User: The target is Regulator of G protein signaling 21, and the binder is a 64-residue minibinder.

Target sequence: MPVKCCFYRSQTTEAMTWSENMDTLLANQAGLDAFRTFLKSEFSEENVEFWLACEDFKKTKNAEKIASKARMIYSEFIEADAPKEINIDFSTRDLISKNIAEPTLKCFDEAQKLIYCLMAKDSFPRFLKSEIYKKLVNSQQVPNHKKWLPFL

Starting binder: EHMTEKEVLRALRVLKAQAERHDDSGRRYYAKKGLKVLKKYKKEIKDKKAFEEFREYFEEYASQ

The two are predicted to dock like this:
Amino acid sequence: MPVKCCFYRSQTTEAMTWSENMDTLLANQAGLDAFRTFLKSEFSEENVEFWLACEDFKKTKNAEKIASKARMIYSEFIEADAPKEINIDFSTRDLISKNIAEPTLKCFDEAQKLIYCLMAKDSFPRFLKSEIYKKLVNSQQVPNHKKWLPFL
Amino acid sequence: EHMTEKEVLRALRVLKAQAERHDDSGRRYYAKKGLKVLKKYKKEIKDKKAFEEFREYFEEYASQ
């Protein structure tokens, strides 16, 4: 499902292209590691950490573990003044707080989408212009690395 | 963890740039981080004029 905020950027498909490139980067471990390092330099690494935690959480098969894993994510990323508090609005945080007593695998879906969109429209374009990304491309020796760069 | 004054000031400049780039809850979010850095590394910041300027900036937005 495409992320709504990325779909509403400008009248061009450039925002969707950035979003699609971020998908491929996040699926590549070297790309993900470089992006995480960039986010740390900008004091926003919790956003990708939250995204990854949600991806892992949605793979939970044991119903007894759903509640414990959800509460761990909530206390680490969502609760006010959490150690890795993510950048989401009050209404999204409030909805999660009301549902955390009996959480489902979908309880973080909206927050995850918002954080993805935030990274795609804000951090990711800056990352693609960063020295960290340039070093990644050089070190990967990837013949067709342009997949991650629509134009640099 | 240990940071030099130069590293702390660079971090504060990054956090200020992040706050300026966002509005509403995003601006408050980065301002709160700026205040935490100032509190944690107060002793490393010898340039007290810079310290006070960052503190005033981040306090203005952390409560809004």

How does this design sit?

Expert: All structures and effects described here are computed predictions, not measurements. On the binder's first helix, Ala11, Val14 and Leu15 gather around target Phe43. Binder Gln18 hydrogen-bonds to target Arg126 and the Glu42 backbone, while binder Arg21 rests against Arg126. The binder's loop residue His22 hydrogen-bonds to target Asp122. From the second helix, Tyr29, Lys32 and Lys33 reach the target's acidic Glu46, Asp81 and Glu85. This design is our first reference, the one each mutant is compared with until another beats it.

User: I'm tempted to drop A11R/K33I from the panel. Would that mean missing a better binder?

Expert: No, drop it; predicted binding declines sharply. No reliable pose emerges. Arginine may crowd target Phe43, and isoleucine cannot keep Lys33's salt bridge to target Glu46, but their effects can't be separated.

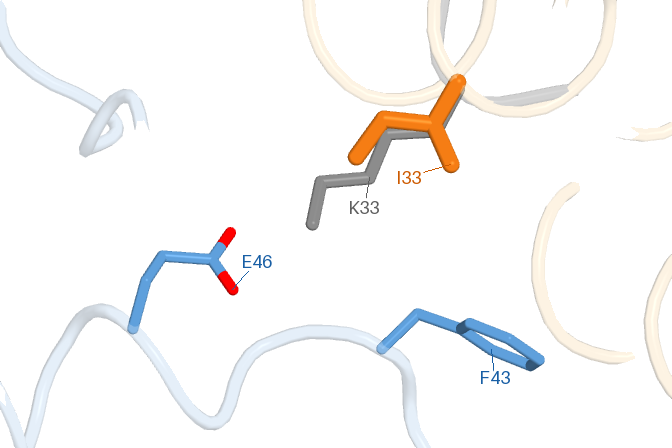
K33I overlaid on the reference pose near target Phe43 and Glu46, with the old side chain gray, the new one orange and target residues blue. The close-ups each come from a single predicted structure, whose polar contacts are dashed; a bond that most other predictions lack is treated as absent in the text.

User: Is K33G a gain-of-affinity substitution?

Expert: No, it greatly reduces predicted affinity. Glycine gives up both the salt bridge to target Glu46 and the hydrogen bond to the Phe43 backbone, and binder His22 loses target Asp122. The lysine looks like an anchor, though glycine may also destabilize the helix.

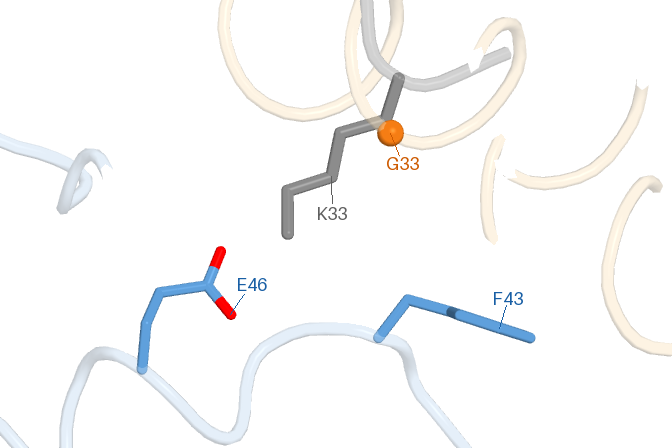
K33G beside target Phe43 and Glu46.

User: Is R21I predicted to bind less well than the reference?

Expert: Yes, much weaker binding is predicted, with no dependable pose. Removing a positive charge beside target Arg126 might seem helpful, but Arg21 also packs against that residue. Perhaps a short, branched side chain cannot replace this contact.

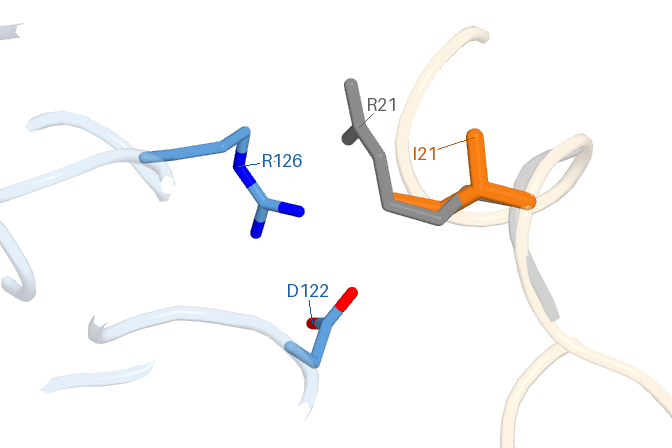
R21I overlaid on the reference pose near target Asp122 and Arg126.

User: Could Q18F/G26V give the binder a tighter hold?

Expert: No, the modelled hold is far looser, and the binder's placement is uncertain. Phenylalanine cannot make Gln18's hydrogen bonds, and valine adds bulk where Gly26 grazes target Asn87. Either could be responsible.

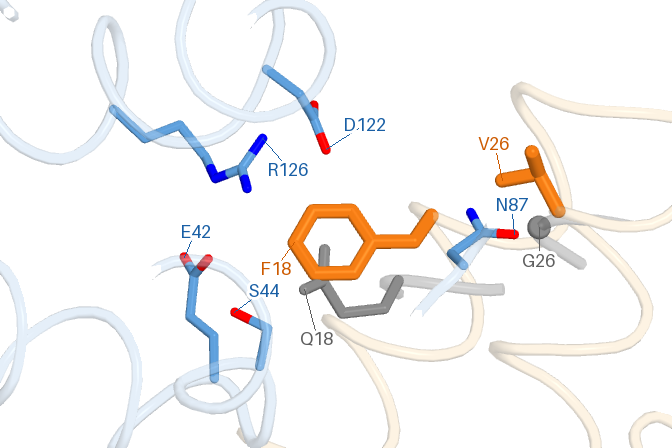
Q18F/G26V with target Glu42, Ser44, Asn87, Asp122 and Arg126.

User: Can you tell me whether A11Y/K32Q damages the interface?

Expert: Yes, binding is predicted to suffer badly, leaving no trustworthy pose. Tyrosine puts a large ring beside target Phe43, while neutral glutamine forfeits Lys32's salt bridges to target Asp81 and Glu85.

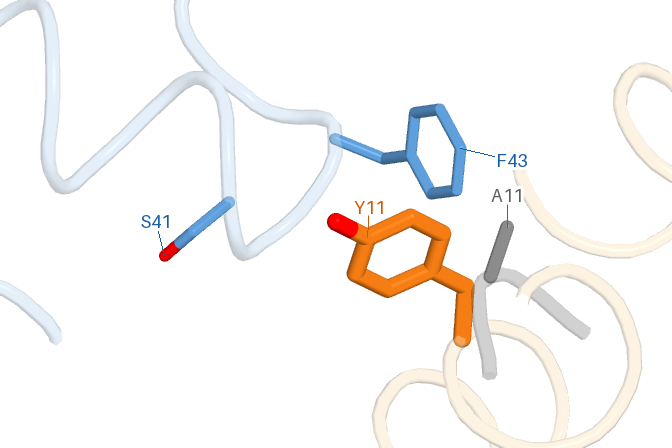
A11Y beside target Ser41 and Phe43.

User: What happens to binding if we go with A11F?

Expert: It gets weaker in the prediction. The new ring still touches target Phe43, but binder Val14 loses target Glu42 and binder Tyr29 loses its bond to the Glu85 backbone. Binder Arg28 also nears the like-charged target Arg93. Extra bulk at position 11 seems to shift the binder.

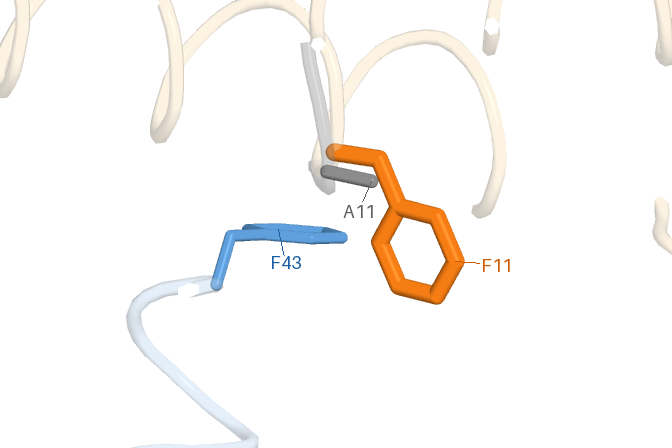
A11F beside target Phe43.

User: Would I miss a better binder by dropping Y29K?

Expert: Yes, keep it; it is predicted to bind better and becomes the reference. Tyr29 hydrogen-bonds to target Glu46 and the Glu85 backbone and lies against Ile86 and Asn87. Lysine trades all that for a salt bridge with Glu46, and the backbone of binder Gly26 gains a hydrogen bond to Asn87. A positive charge plausibly suits this acidic patch.

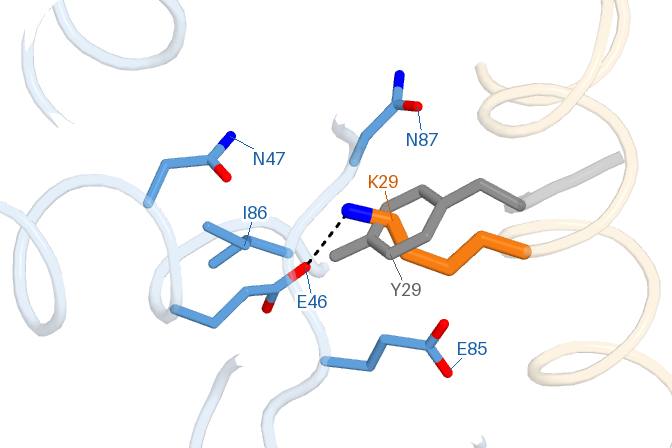
Y29K among target Glu46, Asn47, Glu85, Ile86 and Asn87.

User: Does A11R/R21E count as a gain in affinity?

Expert: No, predicted affinity falls steeply, and no convincing pose forms. Glutamate at 21 could in principle pair with target Arg126, but it comes with a bulky, charged arginine beside target Phe43, so its own effect stays unknown.

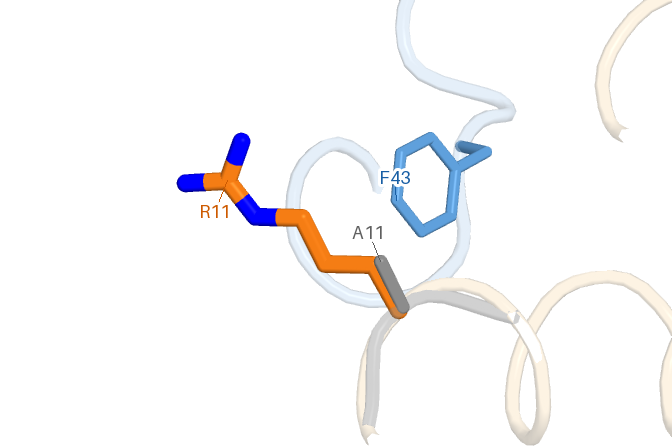
A11R overlaid on the reference pose near target Phe43.

User: Is L15F expected to bind less well than the reference?

Expert: Yes, far weaker binding is expected. Like leucine, phenylalanine contacts target Phe43, and binder Lys29 gains a bond to the Glu85 backbone. However, binder Lys33 loses its links to both Phe43 and Glu46, which suggests the larger ring displaces that anchor.

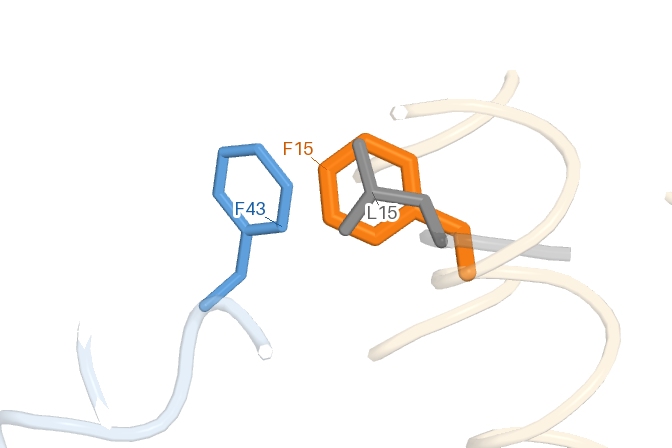
L15F beside target Phe43.

User: Could Q18E tighten the hold?

Expert: No, the predicted hold is much looser. Glutamate lacks the amide hydrogens with which Gln18 can bond to the target's Glu42 backbone. It bonds to target Asn87 instead and lies near Asp122, which probably repels it. Binder His22 and Tyr30 also pick up Asn87 while Gly26 loses it, suggesting a shifted pose.

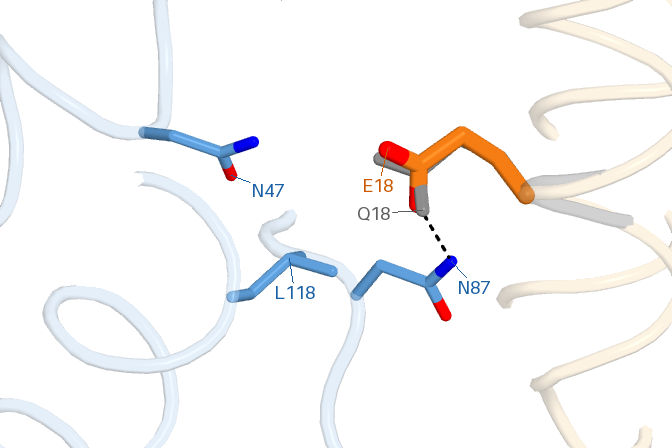
Q18E with target Asn47, Asn87 and Leu118, the earlier binder overlaid on the new pose.

User: Does V14N/Q18N damage the interface?

Expert: Yes, modelled binding suffers severely, with no credible pose. Asparagine at 14 puts a polar group where valine packs against target Glu42 and Phe43. At 18 it keeps the amide but may be too short to reach the Glu42 backbone.

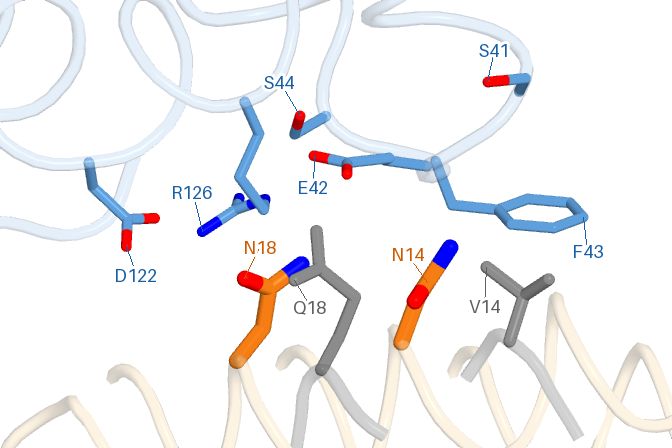
V14N/Q18N with target Ser41, Glu42, Phe43, Ser44, Asp122 and Arg126.

User: What happens to binding with S25A/K33Q?

Expert: It is predicted to weaken. Alanine loses Ser25's hydrogen bond to target Asn87 and only brushes Asn87 and Ile88. Gln33 leans on target Phe43, as binder Tyr30 now does, but Lys33's hydrogen bond and salt bridge are gone. The added packing apparently doesn't make up for the lost polar contacts.

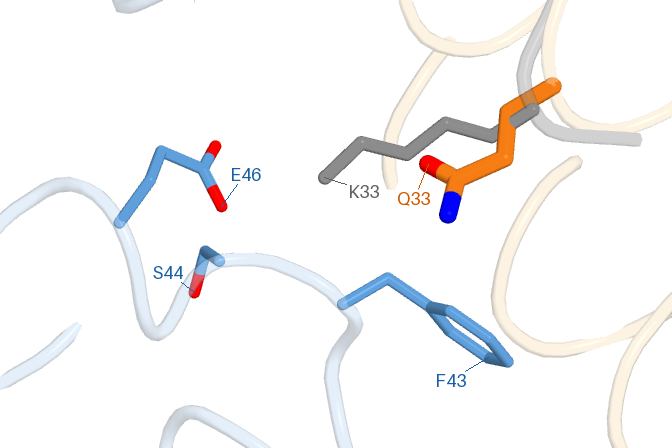
K33Q beside target Phe43, Ser44 and Glu46.

User: If I leave out A11E/L15A, am I missing a better binder?

Expert: No, leave it out; computed binding drops heavily, and the pose is unresolved. One mutation puts a charge beside target Phe43 and the other trims a side chain covering it, so both probably erode that hydrophobic contact.

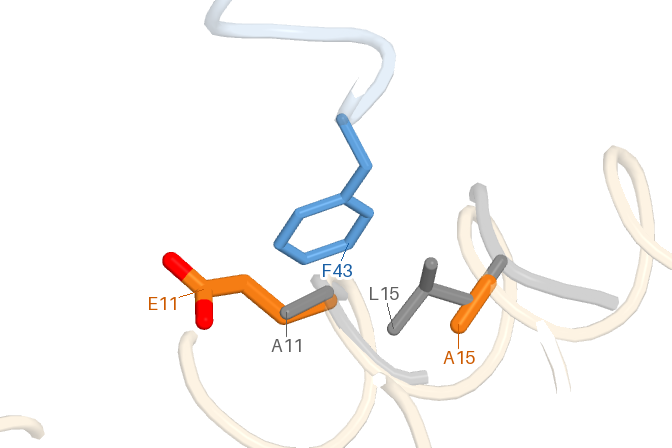
A11E/L15A beside target Phe43.

User: Is V8A/K29H a gain-of-affinity pair?

Expert: Yes, predicted affinity improves, making this the reference. Histidine replaces the salt bridge to target Glu46 with a hydrogen bond and restores ring packing on Ile86 and Asn87. Binder Lys32 also gains a salt bridge with target Glu85. Position 8 has no stable target contact before or after, so His29 is the likelier cause, though it isn't tested alone.

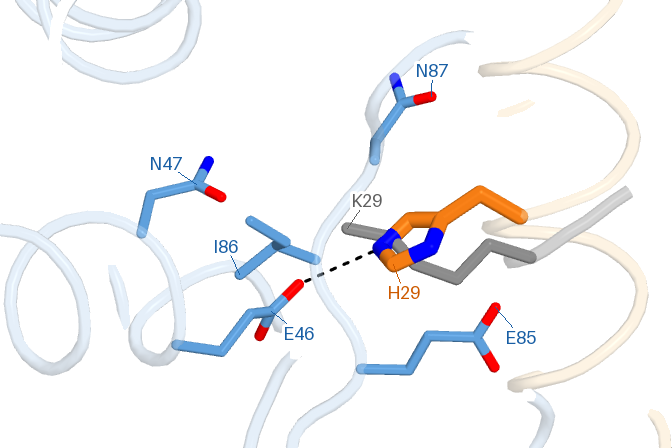
K29H among target Glu46, Asn47, Glu85, Ile86 and Asn87.

User: Is weaker binding predicted for R10E/S25Q?

Expert: No, better binding is predicted, and this mutant becomes the reference. Gln25 keeps serine's hydrogen bond to target Asn87, and its longer side chain also packs against Ile88 and Asp89 and bonds to the Asp89 backbone. That reach may explain the gain. Neither residue at 10 makes lasting contact, but the charge reversal could still contribute.

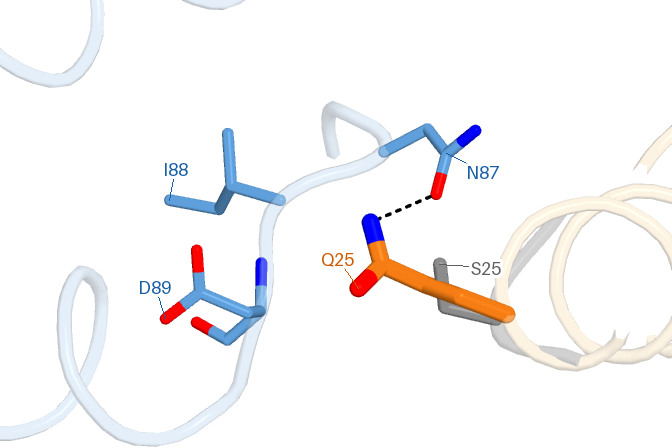
S25Q beside target Asn87, Ile88 and Asp89.

User: Could H22R/Q25N give a tighter hold?

Expert: No, a looser one is predicted. Arg22 turns histidine's hydrogen bond with target Asp122 into a salt bridge, but brings positive charge near target Arg126. The shorter Asn25 bonds to target Asn87 and the Ile88 backbone, yet loses glutamine's packing and its bond to Asp89. Either could account for the decline.

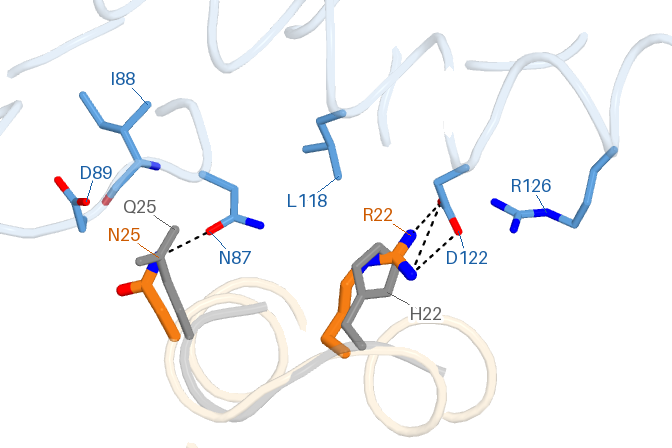
H22R/Q25N with target Asn87, Ile88, Asp89, Leu118, Asp122 and Arg126.

User: Which design comes out best overall?

Expert: The one carrying V8A/R10E/S25Q/Y29H. It is predicted to bind far better than the start, with a confidently modelled interface.

Final binder: EHMTEKEALEALRVLKAQAERHDDQGRRHYAKKGLKVLKKYKKEIKDKKAFEEFREYFEEYASQ

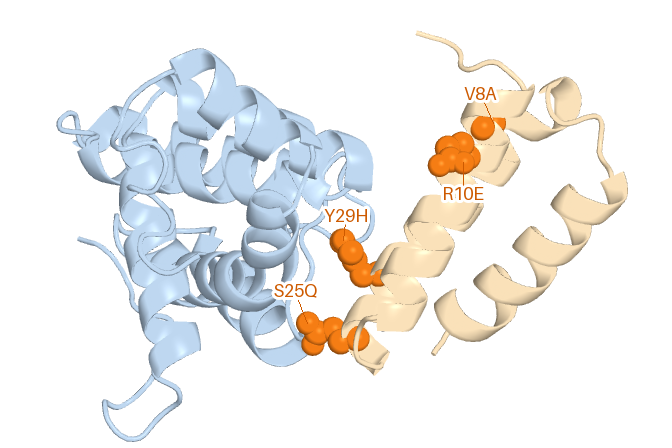
The final complex, with the target pale blue, the binder pale orange and side chains that differ from the start as orange spheres.

User: So what does this target want from a binder?

Expert: The predictions favor a snug hydrophobic patch around target Phe43, formed by binder Ala11, Val14 and Leu15. Aromatic rings at 11 or 15 fare poorly, as do the double mutants that put charged or polar groups in this patch.

Around it, they favor binder Gln18 as a neutral hydrogen-bond donor to the target's Glu42 backbone, Arg21 against target Arg126 despite the shared charge, and His22 at target Asp122. An acid at 18 and isoleucine at 21 are best avoided.

On the second helix, the favored designs keep Lys33 paired with target Glu46 and the Phe43 backbone, and Lys32 with target Asp81 and Glu85. They also carry a compact polar ring, histidine, at 29 and a long amide, glutamine, at 25, both lying along the target's loop from Ile86 to Asp89, although each comes with a second mutation.